A nanobody against a bacterial transglycosylase SLT domain-containing protein

The starting design was a nanobody of 125 residues with no settled place on its target, a bacterial transglycosylase SLT domain-containing protein. Every structure and outcome here was computed, and none was measured.

The target: MKKVFFAAFFLSASMLPGVSSAFCFDQAGLYYNIPADLLRSIARVESNHNPAAVNRNKNGTMDYGLMQVNSRWARELGERWAYIHDPCYNVTVGAWILSRCFSRYGYAWEAVGCYNTGRADGARTRSYVKKVIDAMNSKDGSGRDGRP

The starting nanobody: QVQLQESGGGLVQAGGSLRLSCAASGGQSIFLVMGWFRQAPGKEREFVAASLAYSGKTYYADSVRGRFTISRDNAKNTVYLEMNSLKPEDTAVYYCAADRPPDPDDPDEQGYDFWGQGTQVTVSS

The predicted pose of the binder on its target:
Amino acid sequence: MKKVFFAAFFLSASMLPGVSSAFCFDQAGLYYNIPADLLRSIARVESNHNPAAVNRNKNGTMDYGLMQVNSRWARELGERWAYIHDPCYNVTVGAWILSRCFSRYGYAWEAVGCYNTGRADGARTRSYVKKVIDAMNSKDGSGRDGRP
Amino acid sequence: QVQLQESGGGLVQAGGSLRLSCAASGGQSIFLVMGWFRQAPGKEREFVAASLAYSGKTYYADSVRGRFTISRDNAKNTVYLEMNSLKPEDTAVYYCAADRPPDPDDPDEQGYDFWGQGTQVTVSS
Repeated sequence: MKKVFFAAFFLSASMLPGVSSAFCFDQAGLYYNIPADLLRSIARVESNHNPAAVNRNKNGTMDYGLMQVNSRWARELGERWAYIHDPCYNVTVGAWILSRCFSRYGYAWEAVGCYNTGRADGARTRSYVKKVIDAMNSKDGSGRDGRP
Repeated sequence: QVQLQESGGGLVQAGGSLRLSCAASGGQSIFLVMGWFRQAPGKEREFVAASLAYSGKTYYADSVRGRFTISRDNAKNTVYLEMNSLKPEDTAVYYCAADRPPDPDDPDEQGYDFWGQGTQVTVSS
């Protein structure tokens, strides 16, 4: 009989350096009281975890990084906008934006949709929420009980 | 109330070195970015260097790259600027700045810069 040693080591696998520290999902989630897996799932939907992602919107604004932070926030971030391509900074700003949605609409899935659409209602918001839920379910097999 | 306190400024000959320190006190927040700006007489304040808390990545203005080194101690909420090969053009008031994530208890408040009162660096020719 072997192997309590290997089982204990496998239980520690979630502590591998590349999982949380590189992009700061755990740290941003802790600061804003947002589940880190929710932030990871949003980043999956937004950029497929590509920290170099850049996309142009029809209105001329740009979306940057892991969380696809929109350039409309450049005015509020000021000189700090220069850091938006940093993976950790990008995730932290994205978490802050999501926390504003939770403040406006409550801790609910429609507030998660607000991250993408700016609104808590509508077909685009519901479509976005479904993508985030699907990403959370495919990642670790767990779903949320009607709550993020 | 958060306070930023700079120290380590002074008069130095060209080619010399100084080390600036900036300690944050009066809060329990971790600052996402801490860094340095400077303002020479008659000029606009300009960026010098920044250090990100979590990734440890550093950023430098082109005018100081290779001569200045920023470092930080997150446990003390303190940032340091090692200034080497100083030039008369580096003469300025140096300001510490900190950027923390917005307060989660007031999510409409944006995480904004906190600024120290500045420390004079004078580089004689």

Residues are numbered sequentially along each chain, without an antibody scheme. A script chose the mutations, and each round was built on and compared with the incumbent, the top-ranked design at that point.

Round 1 tried A50->F + P107->Q + Q110->Y and ranked worse. It put aromatic rings into CDR2 and CDR3 and removed a loop proline. Neither version had a reliable pose, so there were no contacts to explain the drop.

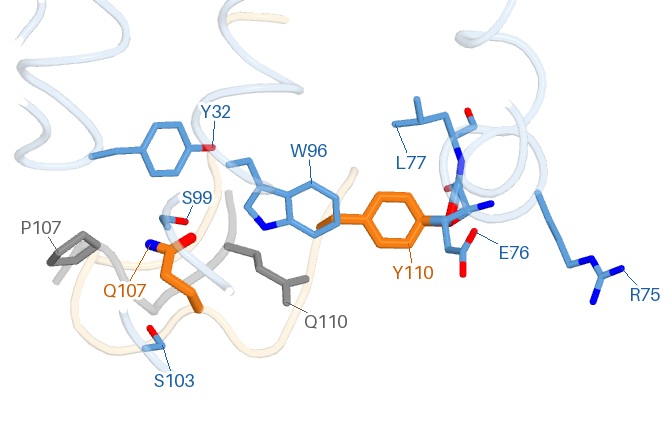
Q110->Y and P107->Q near target Y32, E76, L77 and W96, the old binder laid onto the new pose, with old side chains gray, new ones orange and target residues blue. Only one of the repeated predictions is pictured each time, with dashes for its possible hydrogen bonds; the discussion ignores those that don't recur across predictions.

Round 2 made V33->I in CDR1, which also ranked worse. The side chain grew by just one carbon, and with the nanobody still unplaced, the reason was unclear.

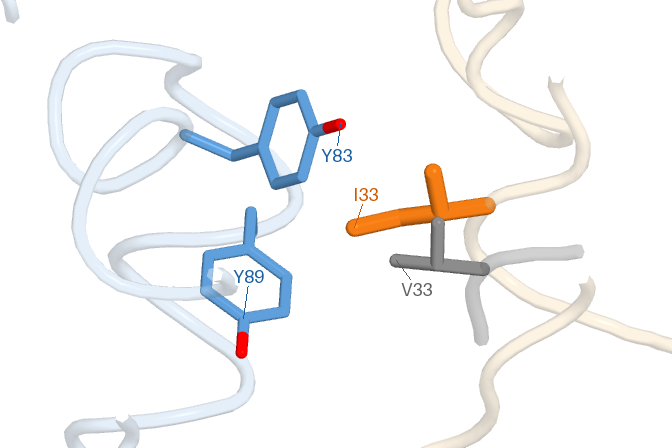
V33->I with target Y83 and Y89.

With G111->E, round 3 gave a design expected to be a weaker binder. A flexible CDR3 glycine became an acid, but again no trustworthy interface emerged. The starting design remained the incumbent.

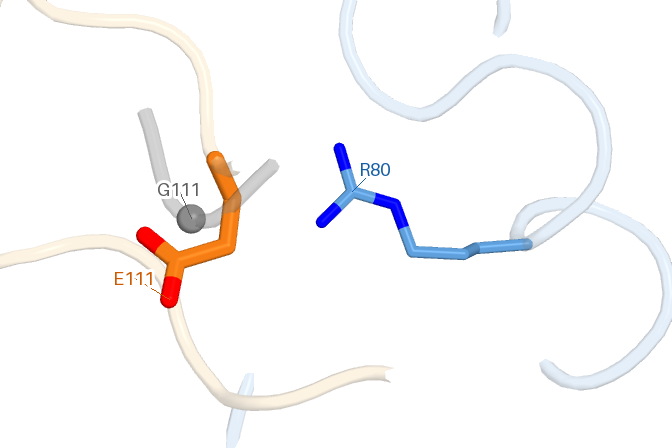
G111->E with target R80.

Round 4 tried D113->Q in CDR3, and it ranked far better, becoming the incumbent. The nanobody now had a defined pose. Its CDR1 lay against target Y83, Y89 and T92, its CDR2 reached target C24, Y83, D86 and C88, and its CDR3 met target Y31, Y32, R80 and W96.

Q113 itself only grazed target R80, and losing an acid near an arginine is no obvious advantage, so its contacts did not explain the gain. The neutral amide may instead have changed how the acid-rich CDR3 was arranged.

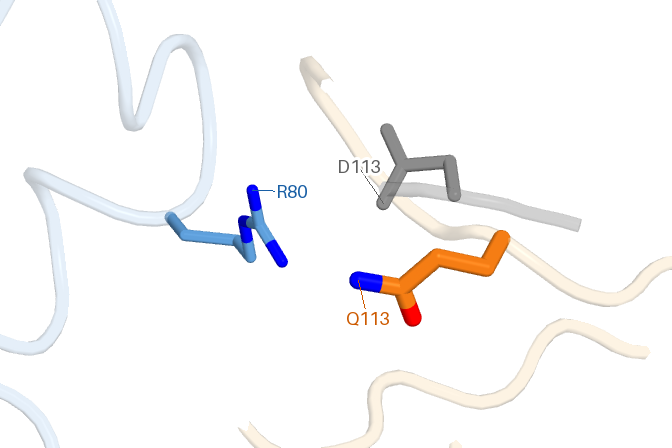
D113->Q with target R80.

Round 5 combined L32->I + D99->P + P101->F and ranked far worse. In the incumbent, CDR1's L32 rested against target Y89 and T92. In CDR3, D99 formed a salt bridge with target R80 and a hydrogen bond with Y89, while P101 nestled against target Y31, Y32 and T92. The variant lost its defined pose. Proline cannot supply aspartate's polar bonds, though this round could not divide the blame.

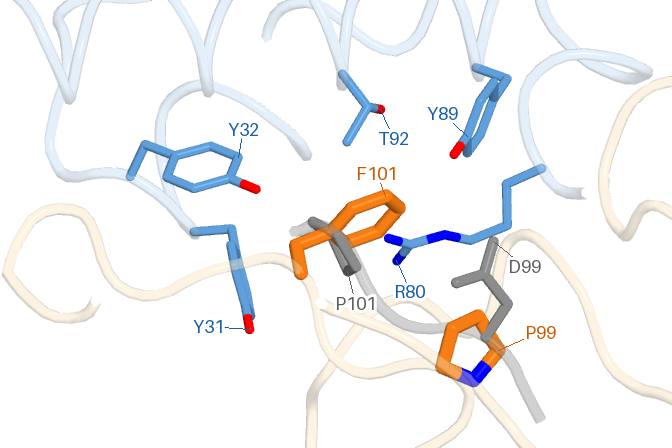
P101->F and D99->P with target Y31, Y32, R80, Y89 and T92.

S29->D + Y54->D + P107->M, in round 6, was expected to be a much weaker binder. S29 in CDR1 had made no consistent contact, and P107 in CDR3 had only brushed the target's E76 and R100. Y54 in CDR2, however, had spread its ring over target S20, C24, Q27 and C88. Replacing that ring with a small acid was a plausible, though unisolated, reason why the pose became uncertain.

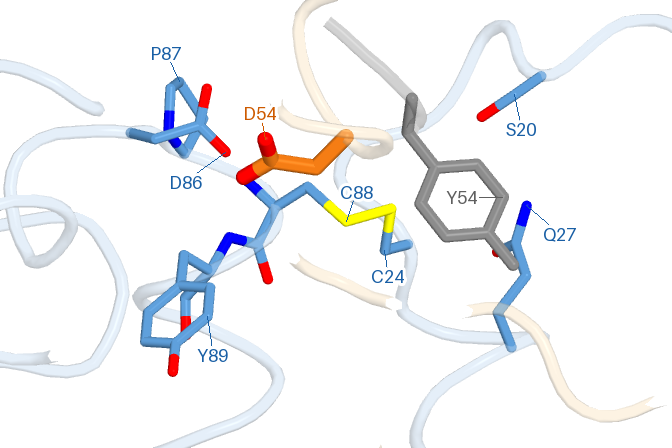
Y54->D near target S20, C24, Q27 and C88, with the variant laid onto the earlier design's pose.

Round 7 brought V33->I + P107->N + Y112->S, and the design ranked worse. V33 had sat against target Y83 and Y89, and CDR3's Y112 had both leaned on and hydrogen-bonded to target Y83. Serine keeps a hydroxyl but lacks tyrosine's ring and reach. No dependable pose remained, perhaps because two neighbors of target Y83 had changed together, alongside the peripheral P107.

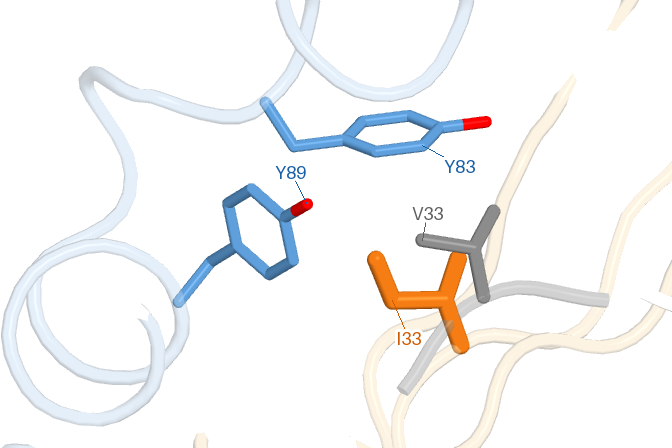
V33->I with target Y83 and Y89.

In round 8, P101->F alone ranked worse, although the pose survived. The phenylalanine still touched target Y31 and T92, and its backbone hydrogen-bonded to Y31. It gave up proline's contact with target Y32, however, and the nanobody's Y54 lost touch with target Q27. The compact proline ring apparently suited this spot better than a larger aromatic one.

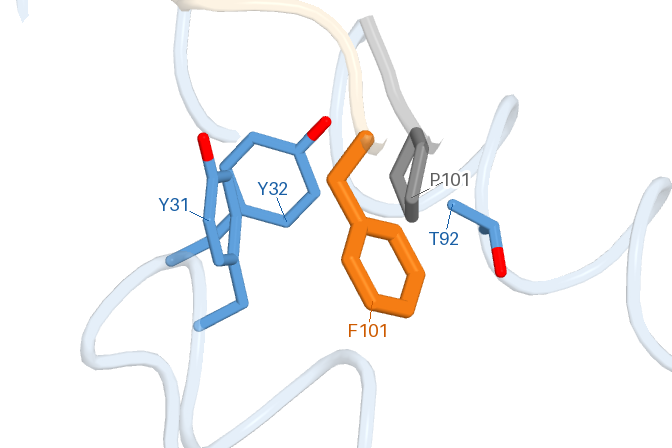
P101->F with target Y31, Y32 and T92.

Round 9 tested L52->R + Y54->W + Y112->F, which ranked far worse. CDR2's L52 had lain against target Y83 and D86. Arginine could in principle pair with that aspartate, but the variant could not be placed with confidence. It also had a bulkier ring where Y54 had met the target's cysteines, and lacked the hydroxyl that Y112 offered target Y83. Any of these might have mattered.

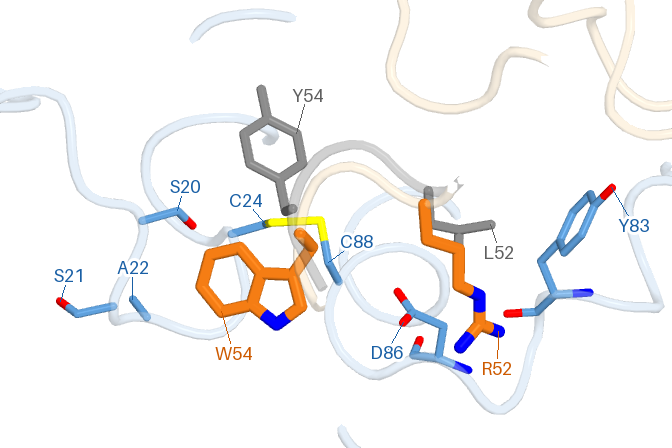
Y54->W and L52->R near target C24, Y83, D86 and C88, with the variant laid onto the earlier design's pose.

A weaker binder was expected from round 10's mutation, E109->R in CDR3. The glutamate had lightly touched target E76 and R80, whereas the arginine kept only the faint contact with E76. A positive charge may have been unwelcome near target R80, but such marginal contacts made thin evidence.

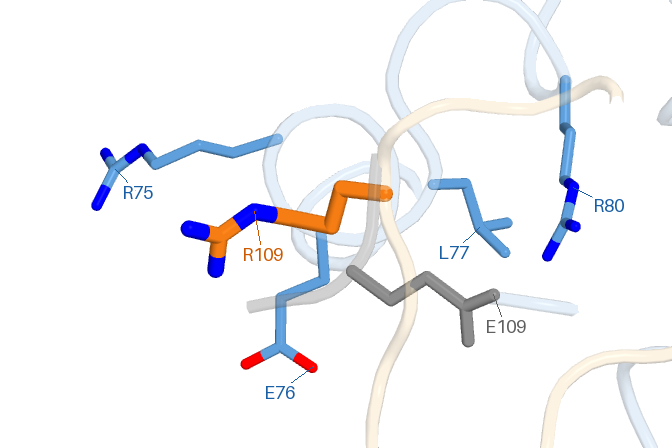
E109->R with target R75, E76, L77 and R80.

Round 11 made the single mutation D99->L and ranked far worse. Leucine is close to aspartate in shape but has no charge or polar tip, so it could form neither the salt bridge to target R80 nor the hydrogen bond to target Y89. The pose was no longer defined. This suggested that those bonds anchored CDR3, consistent with round 5, where proline replaced the same aspartate.

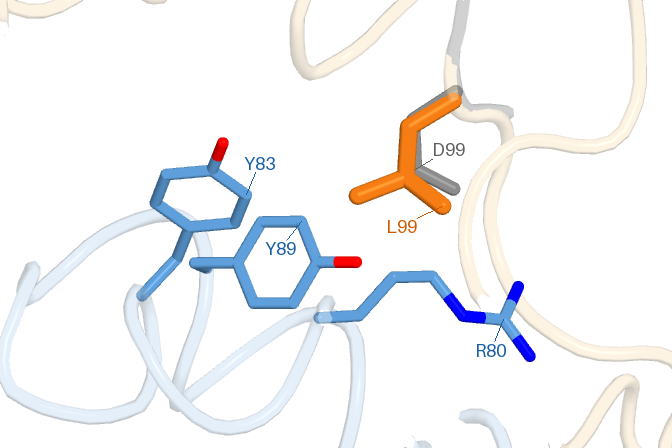
D99->L near target R80, Y83 and Y89, with the variant laid onto the earlier design's pose.

For round 12, L32->N + L52->V + P102->E, the prediction was a much weaker binder. CDR3's P102 had rested against target R80 and W96, with a backbone hydrogen bond to target Y32. The mutations put a charge there, a polar amide where L32 had met target Y89 and T92, and a shorter side chain where L52 had met target Y83. The pose dissolved, possibly from the combined loss of nonpolar surface.

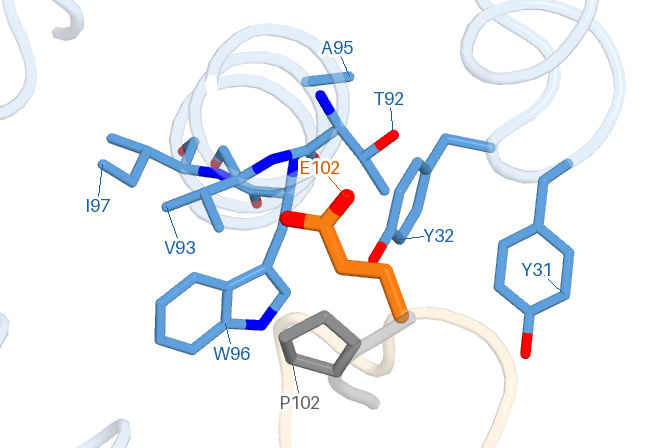
P102->E near target Y31, Y32, T92 and W96, with the variant laid onto the earlier design's pose.

Round 13 tried L32->I by itself, and it ranked worse. Isoleucine held on to target Y89 but no longer reached T92. Since the two side chains are isomers, the cost probably came from shape, with isoleucine branching closer to the backbone.

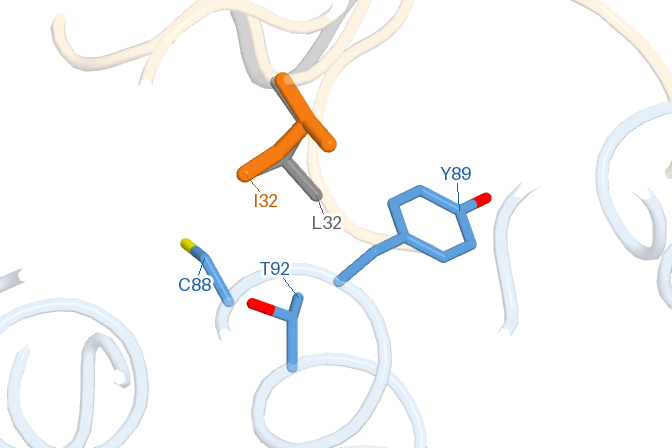
L32->I with target C88, Y89 and T92.

Y54->N + D99->Y + Q113->E followed in round 14 and ranked far worse, leaving the round 4 design as the incumbent. The variant lacked the ring over target C24 and C88 and the acid paired with target R80, and it had a negative charge back at position 113. It had no convincing pose. Losing D99 may have been enough, given round 11, so the other mutations could not be judged separately.

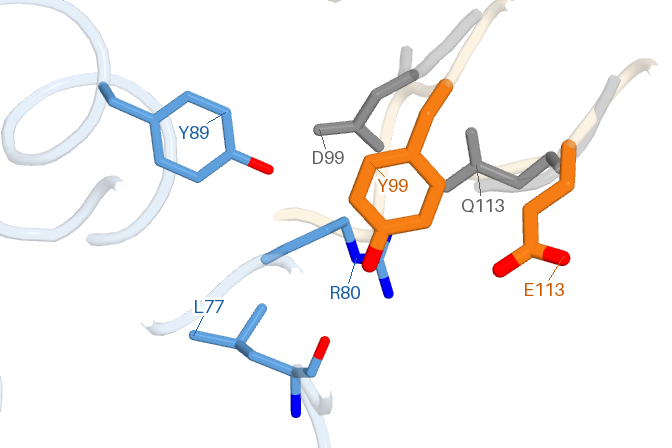
D99->Y and Q113->E near target L77, R80 and Y89, with the variant laid onto the earlier design's pose.

Round 15 made I30->F + P102->I + D108->P, and the result was expected to be a much stronger binder, taking over as the incumbent. CDR1's I30 had made no lasting contact, but F30 lay against target C24, Q27, Y31 and C88. In CDR3, I102 kept the backbone hydrogen bond to target Y32 and the contact with W96, while trading R80 for L77. D108 had not engaged the target consistently, whereas P108 rested on target E76 and W96.

Elsewhere, the nanobody's Q110 gained contact with target L77 and G78, while its Y54 let go of target Q27. The gain plausibly came from covering more nonpolar surface at both ends of the site, although no mutation was tested alone.

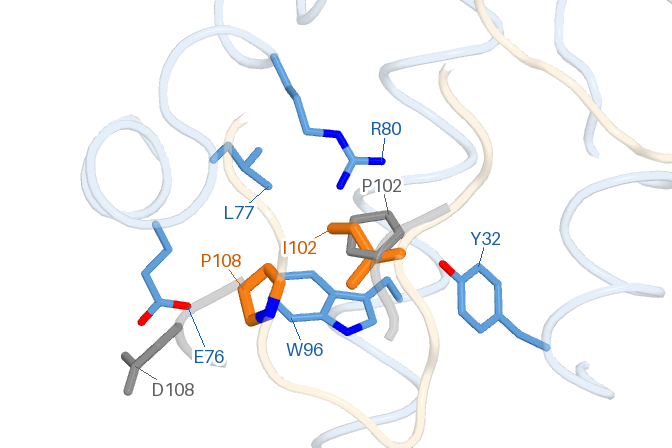
P102->I and D108->P with target Y32, E76, L77, R80 and W96.

That design was the best overall. It carried D113->Q from round 4 and I30->F + P102->I + D108->P from round 15, ranked far better than the start, and had a confidently predicted interface.

Its sequence: QVQLQESGGGLVQAGGSLRLSCAASGGQSFFLVMGWFRQAPGKEREFVAASLAYSGKTYYADSVRGRFTISRDNAKNTVYLEMNSLKPEDTAVYYCAADRPIDPDDPPEQGYQFWGQGTQVTVSS

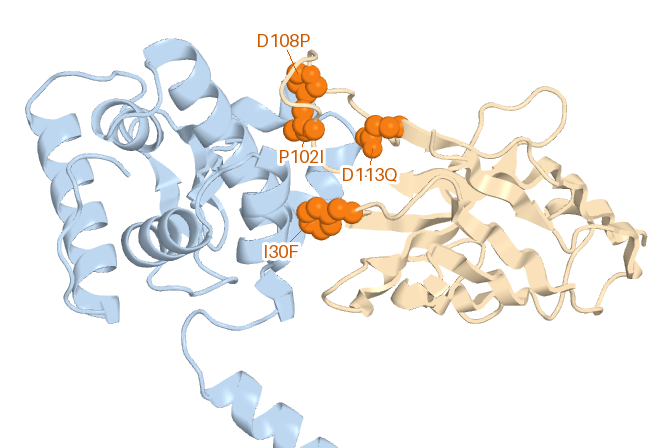
The whole final complex, with the target pale blue, the binder pale orange and the side chains that differ from the start as orange spheres.

What this target wanted, as far as the predictions went, was close-fitting cover for a largely helical, aromatic surface, held by a few polar bonds. They favored an aspartate at binder position 99 to engage target R80 and Y89, leucine at 32 against target Y89 and T92, and proline at 101 against target Y31, Y32 and T92. Single substitutions supported each of these, as well as glutamine over aspartate at 113 and glutamate over arginine at 109.

With less separable evidence, the predictions favored aromatic rings at binder positions 30 and 54 over target C24 and C88, and nonpolar side chains at 102 and 108 beside target W96. The binder's V33, L52, Y59 and Y112 surrounded target Y83, with Y112 adding a hydrogen bond. Its S55 hydrogen-bonded to target D86, and its Q110 to the target backbone at R75 and E79.

The predictions argued most clearly against removing the binder's acid at 99, and also against extra bulk at 101, early branching at 32 and a positive charge at 109. Combinations that put polar or charged side chains in place of its contacting rings and leucines were disfavored too.